The binder covered a largely hydrophobic surface of a SnoaL-like protein from Actinomycetes: an aromatic loop and its neighbouring helix, a loop rich in alanine and threonine, and a leucine-rich stretch near the C-terminus. All structures and outcomes here were computed, and none was measured in an assay.

Target sequence: MGNSAPADIPDLDLFCNAWGDALTSRSTDAVLELTSPDITWDDTVFWPSVVHGHDELRRYMDTVWKTMPDYEYYEVGRFFGPSGDRAVVLWGQRGSGTAAATAGATFDFQGCDVFLRFEEGKLAHYQAAYEITDMARQLGLLPPRGDQLGVQYLRSLTHQQA

Starting minibinder, 86 residues: MESLKELLEKLIKAAQNGSDPREIIRILLELLKQIHGNPEKRAELLKLIDEAMFNDDENPAAVFEVAILVKAFFKDDFFEEWVKEQ

The predicted pose of the binder on its target:
């Protein structure tokens, strides 16, 4: 059983408060302060690969803030594992599109931050879970739900009426 | 005919230029068709996106949005049905 030692685990309520403050302030340094130097950061729902360590995490976080400068994070709820060594935050995130294709679009969607492991009071393993298509639709990159169903939509894009 | 890199660059440019979302998805589908059933090409695409994220000092918003689209389709059952028809 690879549980974190008691000294490794922070007060989870205080950690979740600080986590929300760090994201709401869009502060890379605040996120790094909450994370272990050997952090495993899995946001592969969106990001091309798992992020490892503070150097890569800084690049990841700086890119996020640059791309979404009006990003806002809000907490919907928090849940702790029965052993007191893991947590899940159900969040909402909102912001605006900043490329020409998404100009004028905003997003406000929900997902989860999963805190899988802590080391010396800092987050050592992070995993995100959410529906990336919610964000894509809100940004106008995909058609709204109910506009056209699944494979029929793809067919309409690749073939003309015979 | 077009390489993964060429298609990805075309897709990023379309997003940068504010092209019709239908045209953006058309380019995306050609790119995804090339990686379908091909884990080596899938890994190559992800590496190309990673490299594009950090290509210069300018705002990478278009690359960010392309990554969103690619990931939205990685587990899409409708894409799987469509590709069988090609």
């Amino acid at each position: 059983m690879g549980n974190s030692a008691p000294a490794d685990i922070p007060d989870l309520d205080l950690f979740c408060n600080a986590w929300g403050d760090a994201l709401t302030s869009r502060s890379t340094d605040a996120v790094l302060e909450l994370t272990s130097p050997d952090i495993t950061w899995d946001d592969t729902v969106f990001w091309p690969s798992v992020v490892h360590g503070h150097d890569e995490l800084r690049r990841y976080m700086d890119t996020v803030w640059k791309t979404m400068p009006d990003y806002e994070y809000y907490e919907v709820g928090r849940f702790f594992g029965p052993s007191g060594d893991r947590a899940v935050v159900l969040w909402g995130q909102r912001g605006s599109g900043t490329a020409a294709a998404t100009a004028g679009a905003t997003f406000d969607f929900q997902g989860c931050d999963v805190f899988l492991r802590f080391e010396e009071g800092k987050l050592a393993h992070y995993q995100a879970a959410y529906e990336i298509t919610d964000m894509a639709r809100q940004l106008g990159l995909l058609p709204p739900r109910g506009d056209q169903l699944g494979v029929q939509y793809l067919r309409s894009l690749t073939h003309q009426q015979a | 005919m077009e390489s993964l890199k060429e298609l990805l660059e075309k897709l990023i440019k379309a997003a940068q230029n504010g092209s019709d979302p239908r045209e953006i998805i058309r380019i995306l589908l050609e790119l995804l068709k090339q990686i379908h059933g091909n884990p080596e090409k899938r890994a190559e695409l992800l590496k190309l996106i990673d490299e594009a994220m950090f290509n210069d000092d300018e705002n990478p918003a278009a690359v960010f949005e392309v990554a969103i689209l690619v990931k939205a389709f990685f587990k899409d059952d409708f894409f799987e049905e469509w590709v069988k028809e090609q």

At the start, binder helix 4 lay across target Phe46, Ile132 and Leu141. Helix 3 met target Trp47 and Pro48, while helices 2 and 5 flanked target Leu154. Each trial made two replacements in the reference, meaning the best design so far.

## Trial 1: N17E and F78D

With N17E and F78D, computed binding went down. Binder Phe78 had rested on target Gly150, whereas binder Asn17 only grazed the target. Glycine leaves a flat patch that suits a ring, so aspartate may have been a poor cover, but the variant had no reliable pose to check.

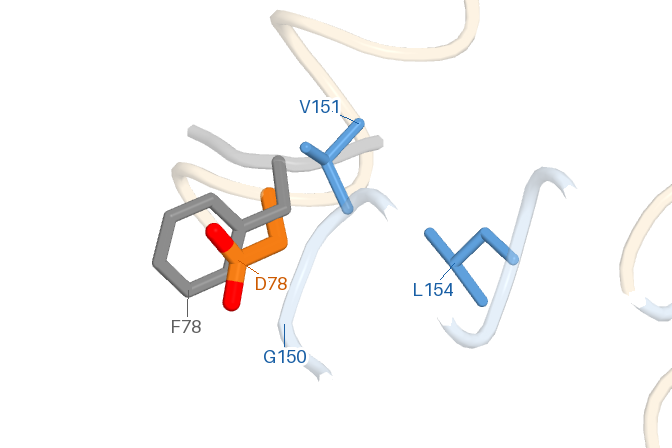
F78D is shown by target Gly150, Val151 and Leu154, with the old side chain gray, the new one orange and target residues blue. In every panel, a dashed line is a polar contact in that particular model; the text counts only contacts that most of the models share.

## Trial 2: E58L and F78H

E58L with F78H gave a poorer predicted binder, whose placement was uncertain. Binder Glu58, in a loop, had made no lasting target contact. Suspicion therefore fell on position 78, where histidine kept a ring, but a smaller, more polar one.

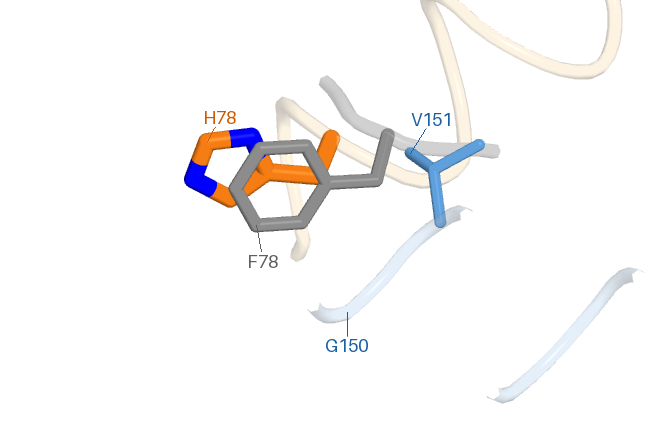
F78H is shown by target Gly150 and Val151.

## Trial 3: R26W and F79V

R26W and F79V were expected to reduce affinity. Binder Arg26 had hydrogen-bonded to the backbone of target Leu157, and binder Phe79 had brushed target Leu154. No dependable pose emerged, but rigid tryptophan perhaps could not reproduce arginine's reach.

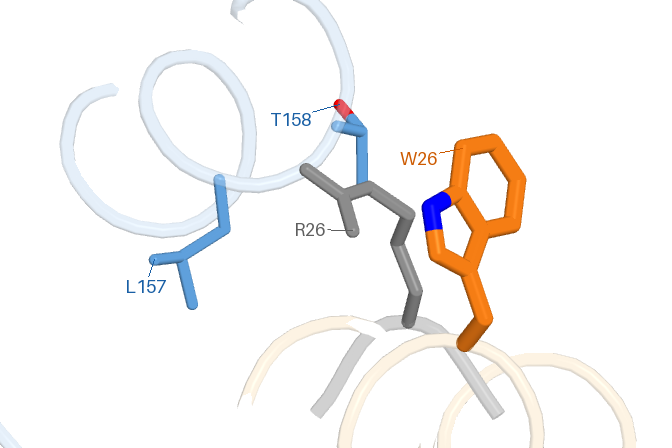
R26W is shown by target Leu157 and Thr158.

## Trial 4: I49H and E81S

The I49H and E81S variant scored below the reference. Binder Ile49 had leaned on target Pro48, and binder Glu81 on target Val151. Polar histidine and short serine plausibly covered these nonpolar partners less well, though the new contacts were unresolved.

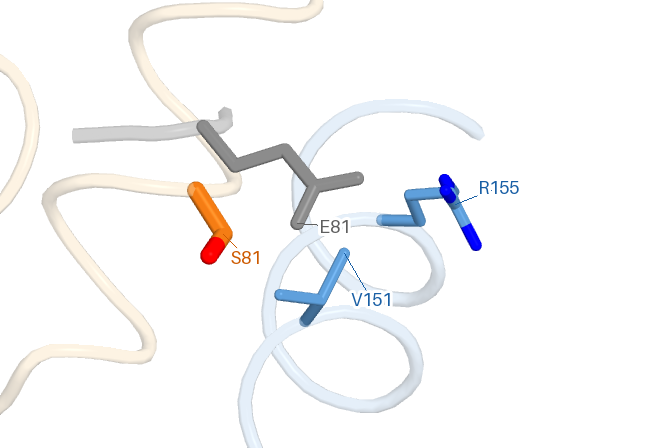
E81S is shown by target Val151 and Arg155.

## Trial 5: I24L and L69T

Computed binding fell with I24L and L69T. Binder Ile24 had hardly met the target, but binder Leu69 had nestled against target Leu141 and Leu142. Threonine was probably too short and polar for that pair, an inference without a trustworthy pose behind it.

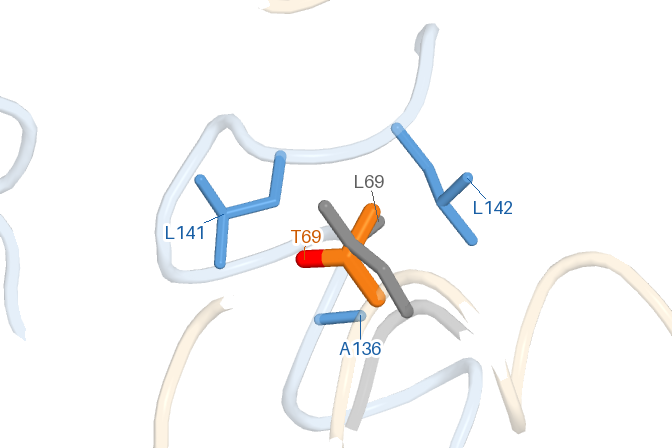
L69T is shown by target Ala136, Leu141 and Leu142.

## Trial 6: I68D and L69I

I68D with L69I made a far poorer predicted binder that could not be placed reliably. Binder Ile68 had filled a hollow lined by target Phe46, Ile132, Met135 and Ala136. Burying a charge there was likely costly, although branching at binder position 69 could have contributed.

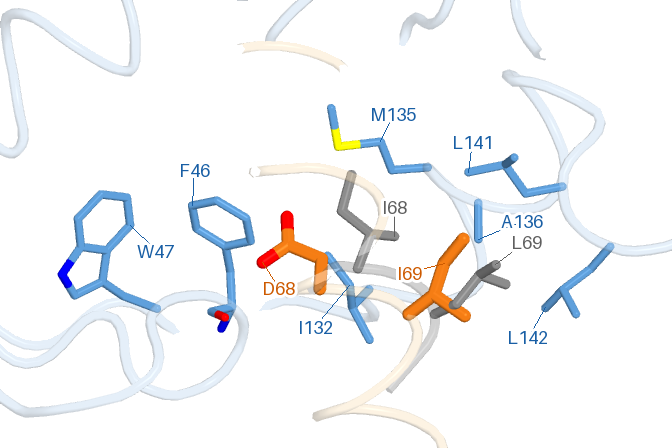
I68D and L69I are laid onto the earlier design's pose, by target Phe46, Ile132, Met135 and Leu141.

## Trial 7: I25H and L46N

I25H and L46N were expected to enhance affinity, and both were carried forward. Binder Ile25 had simply touched target Leu157. Histidine kept that contact, lay against target Tyr153, and hydrogen-bonded to that tyrosine and the backbone of target Leu141. Binder Asn46 met target Pro48 as leucine had. A ring able both to pack and to bond seemed the likelier source of the gain, but neither replacement was tested alone.

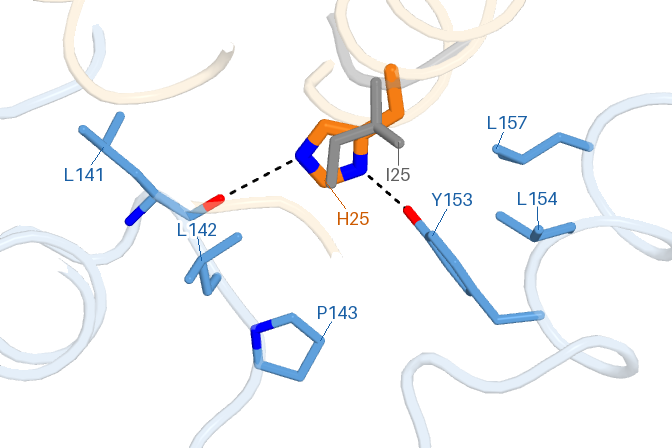
I25H is shown by target Leu141, Tyr153 and Leu157.

## Trial 8: E65T and A67L

With E65T and A67L, computed binding dropped sharply. In the reference, binder Glu65 had lain against target Leu141, and binder Ala67 against target Phe46. Leucine may have crowded that ring, or threonine fallen short of its partner; the pose was too uncertain to say.

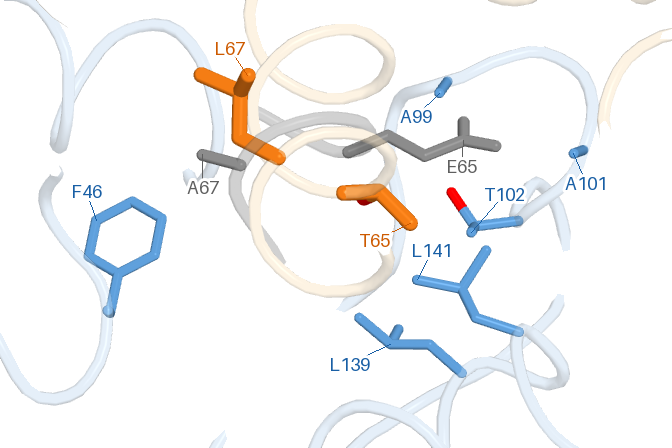
E65T and A67L are laid onto the earlier design's pose, by target Phe46, Thr102 and Leu141.

## Trial 9: L29M and F73Y

L29M with F73Y scored far below the reference and gave no settled pose. Binder Leu29 had contacted target Leu154 and Leu157, and binder Phe73 target Leu142. Among these leucines, tyrosine's hydroxyl may have lacked room or a partner, and flexible methionine may have fitted less snugly.

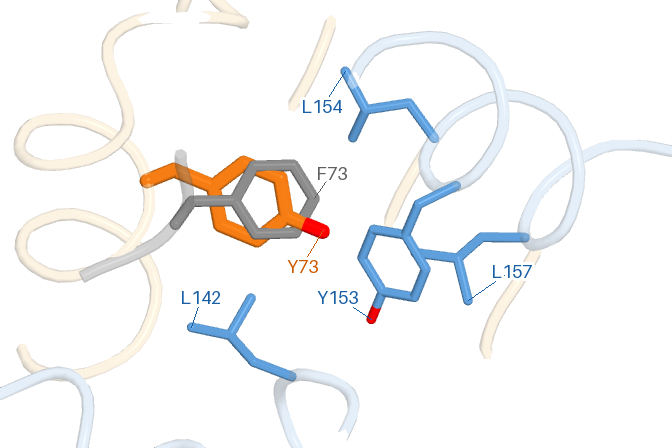
F73Y is shown by target Leu142, Tyr153, Leu154 and Leu157.

## Trial 10: R22H and F54I

R22H and F54I left computed binding about level, and neither was kept. Binder His22 lost arginine's hydrogen bonds to target Ser156 and Gln160 but lay against target Tyr153 and Leu157. Binder Ile54 kept target Arg59 while losing target Trp47 and Tyr60. The lost contacts were apparently dispensable or offset.

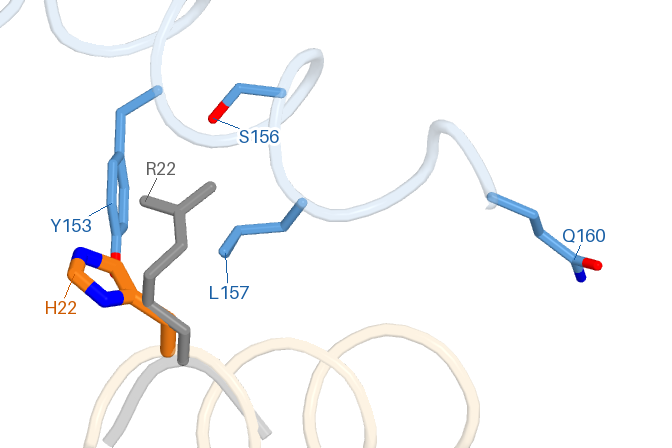
R22H is shown by target Tyr153, Ser156, Leu157 and Gln160.

## Trial 11: N46L and I68Y

N46L and I68Y were expected to reduce affinity greatly. The first merely restored the binder's original leucine beside target Pro48, making the second more suspect. Tyrosine was probably too bulky for the hollow between target Phe46 and Ile132, though no credible pose confirmed this.

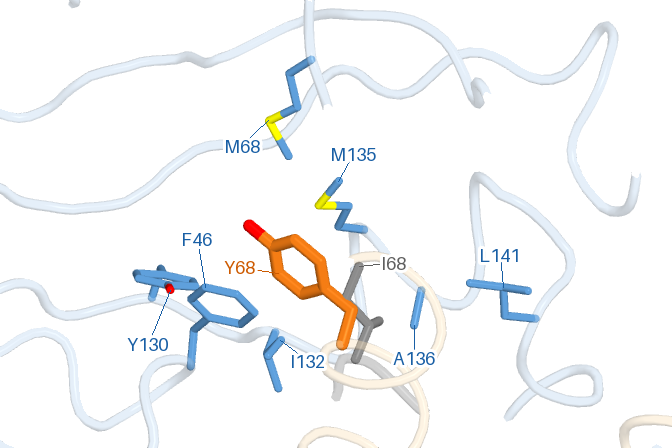
I68Y is shown by target Phe46, Ile132, Met135 and Ala136.

## Trial 12: F73V and W82F

F73V with W82F produced a better predicted binder, which became the reference. Binder Val73 only skimmed target Leu142, where phenylalanine had packed. Binder Phe82 kept target Leu154 and Arg155 but lost target Thr158. Elsewhere, binder Ala15 and Glu65 gained hydrogen bonds to the backbone of the target's alanine-rich loop, while a few other contacts lapsed. The smaller side chains may have let the binder settle differently.

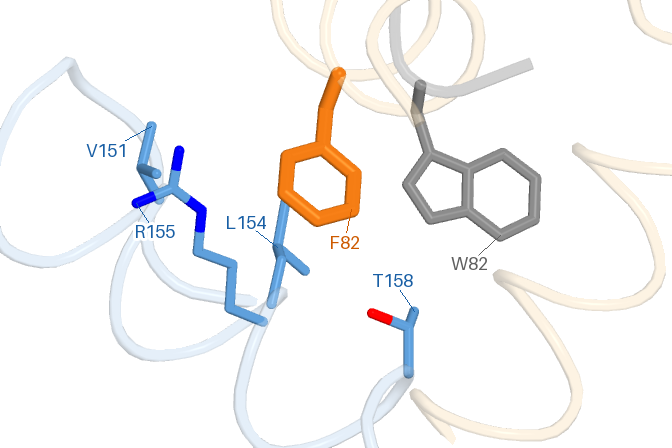
W82F is shown by target Val151, Leu154, Arg155 and Thr158.

## Trial 13: R22P and D50E

Computed binding went down steeply with R22P and D50E. Binder Pro22 lost arginine's hydrogen bond to target Ser156 and most of its contact with target Tyr153 and Leu157. Binder Glu50 still met target Pro48. Since histidine had forfeited that bond without evident cost, distortion of helix 2 by proline seemed a better explanation.

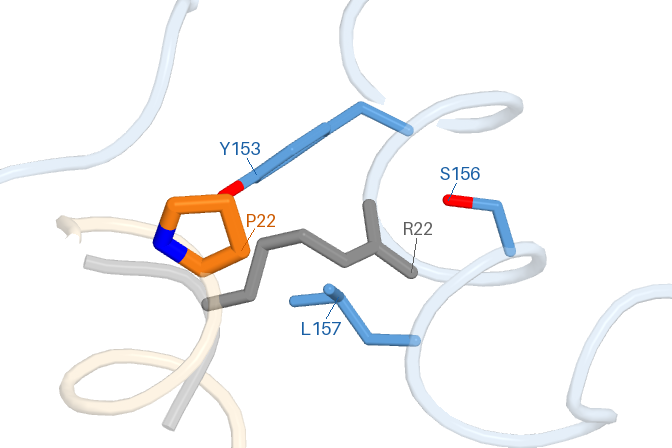
R22P is shown by target Tyr153, Ser156 and Leu157.

## Trial 14: K75A and F78D

K75A with F78D scored below the reference. Binder Phe78 had by now spread across target Arg145, Gly146, Gly150, Val151 and Leu154; aspartate retained only Gly150. The salt bridge from binder Asp76 to target Arg145 also vanished, and binder Ala75 lost lysine's contact with target Ile132. Reduced coverage was again the probable cause.

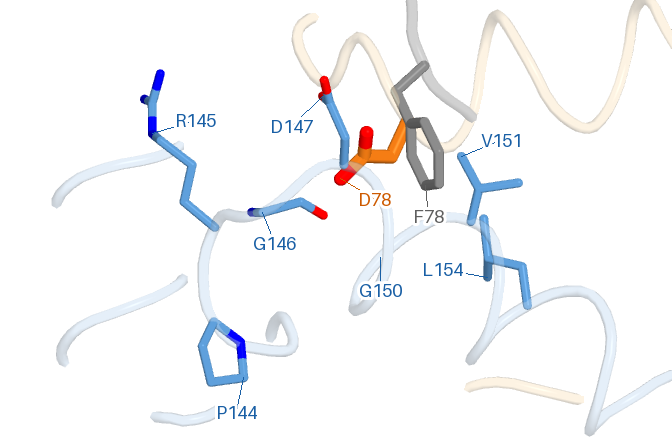
F78D is shown by target Arg145, Gly146, Gly150, Val151 and Leu154.

## Trial 15: R22K and A72D

R22K and A72D yielded a much poorer predicted binder with no reliable placement. Binder Ala72 had sat against target Ile132 and Thr133, where a larger, charged group probably fitted badly. Lysine preserved the charge of binder Arg22, though perhaps not its bond to target Ser156.

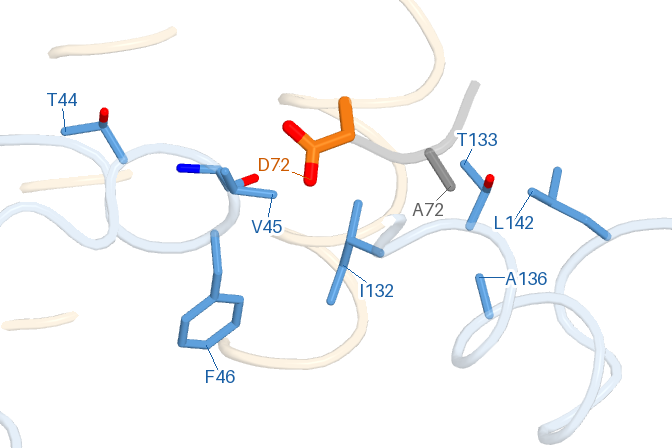
A72D is shown by target Phe46, Ile132, Thr133 and Ala136.

## Trial 16: M53L and P60L

With M53L and P60L, computed binding went up, and both replacements were kept. Binder Pro60 had touched only target Lys66, whereas leucine also reached target Thr63 and Thr67. Nearby, binder Phe64 gained target Thr63 and Val64. Binder Leu53 held target Trp47 and Pro48 but lost methionine's contact with target Phe46. Broader packing along the target helix plausibly outweighed that loss.

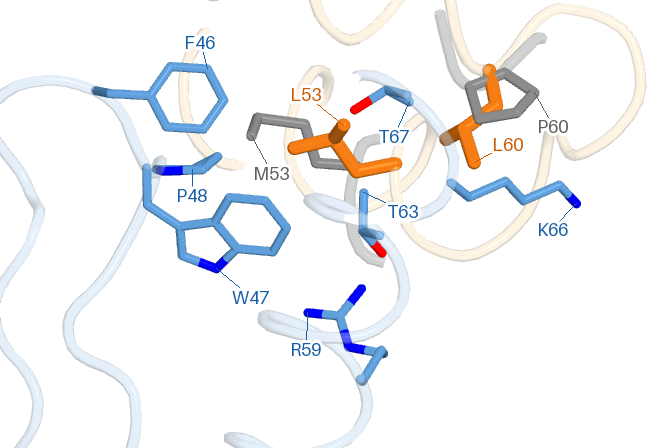
M53L and P60L are shown by target Trp47, Pro48, Thr63, Lys66 and Thr67.

## Trial 17: R22K and V73W

R22K with V73W scored far below the reference. Binder Lys22 kept target Leu157 but lost target Tyr153 and Ser156. Binder Trp73 reached further than valine, meeting target Leu142, Tyr153 and Leu154 and bonding to the backbone of target Leu141. However, binder Glu65, Ala67 and Leu69 each lost a contact, suggesting that the bulky ring displaced helix 4. Lysine could also have contributed.

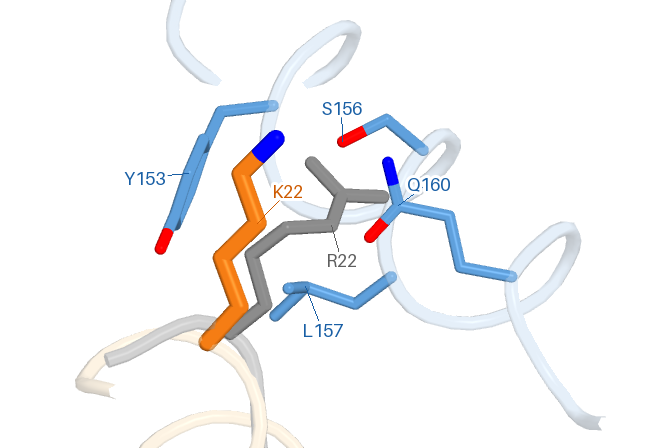
R22K is shown by target Tyr153, Ser156, Leu157 and Gln160.

## Trial 18: A62S and L69M

A62S and L69M were expected to reduce affinity. Binder Ser62, like alanine, scarcely reached target Ala99. Binder Met69 kept target Leu141 but lost target Leu142, suggesting that leucine's forked tip spanned the pair better.

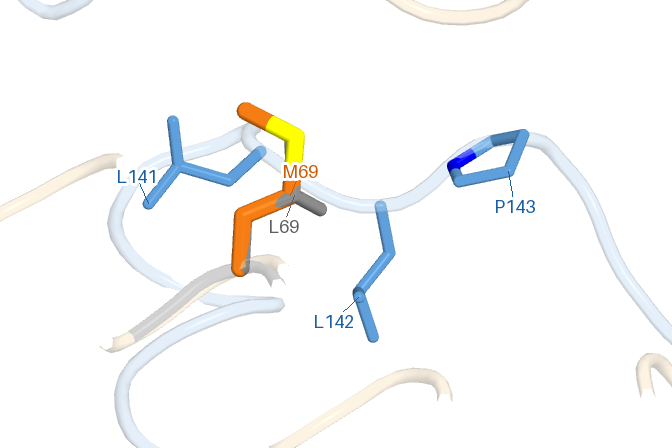
L69M is shown by target Leu141, Leu142 and Pro143.

## The final design and the target's preferences

The best design came from trial 16 and carried I25H, L46N, M53L, P60L, F73V and W82F. It was a far better predicted binder than the start, with a confidently modelled interface.

Final sequence: MESLKELLEKLIKAAQNGSDPREIHRILLELLKQIHGNPEKRAELNKLIDEALFNDDENLAAVFEVAILVKAVFKDDFFEEFVKEQ

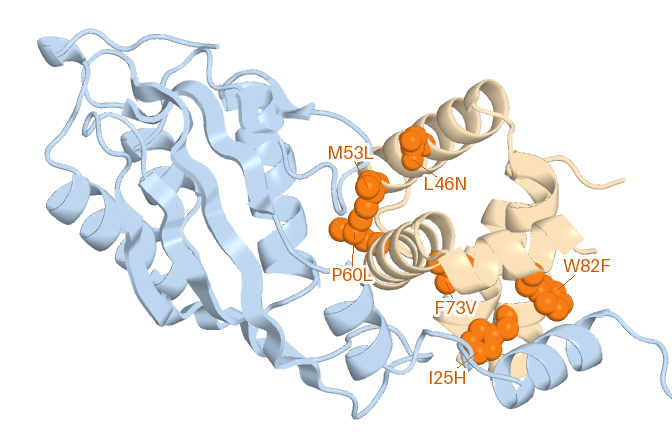
The whole final complex is shown with the target pale blue, the binder pale orange and side chains that differ from the start as orange spheres.

Because replacements came in pairs, preferences at single positions remained inferences. The predictions favored a closely fitted hydrophobic face on binder helix 4: Leu60 and Phe64 along the target helix, Ile68 in the hollow, Leu69 on the target's leucine pair, and small alanines at 67 and 72. At the flanks, they favored nonpolar binder residues 49 and 53 over target Pro48, and phenylalanines at binder positions 78, 79 and 82 around target Leu154. Polar binder residues suited sites with partners, as His25 had in target Tyr153 and the Leu141 backbone, and Glu65 in the alanine-rich loop.

The predictions disfavored designs with aspartate at binder position 68, 72 or 78, extra bulk at 67 or 68, tyrosine or tryptophan at 73, or proline or lysine at 22. Overall, they favored side chains sized to the available space over ones that merely touched more of the target.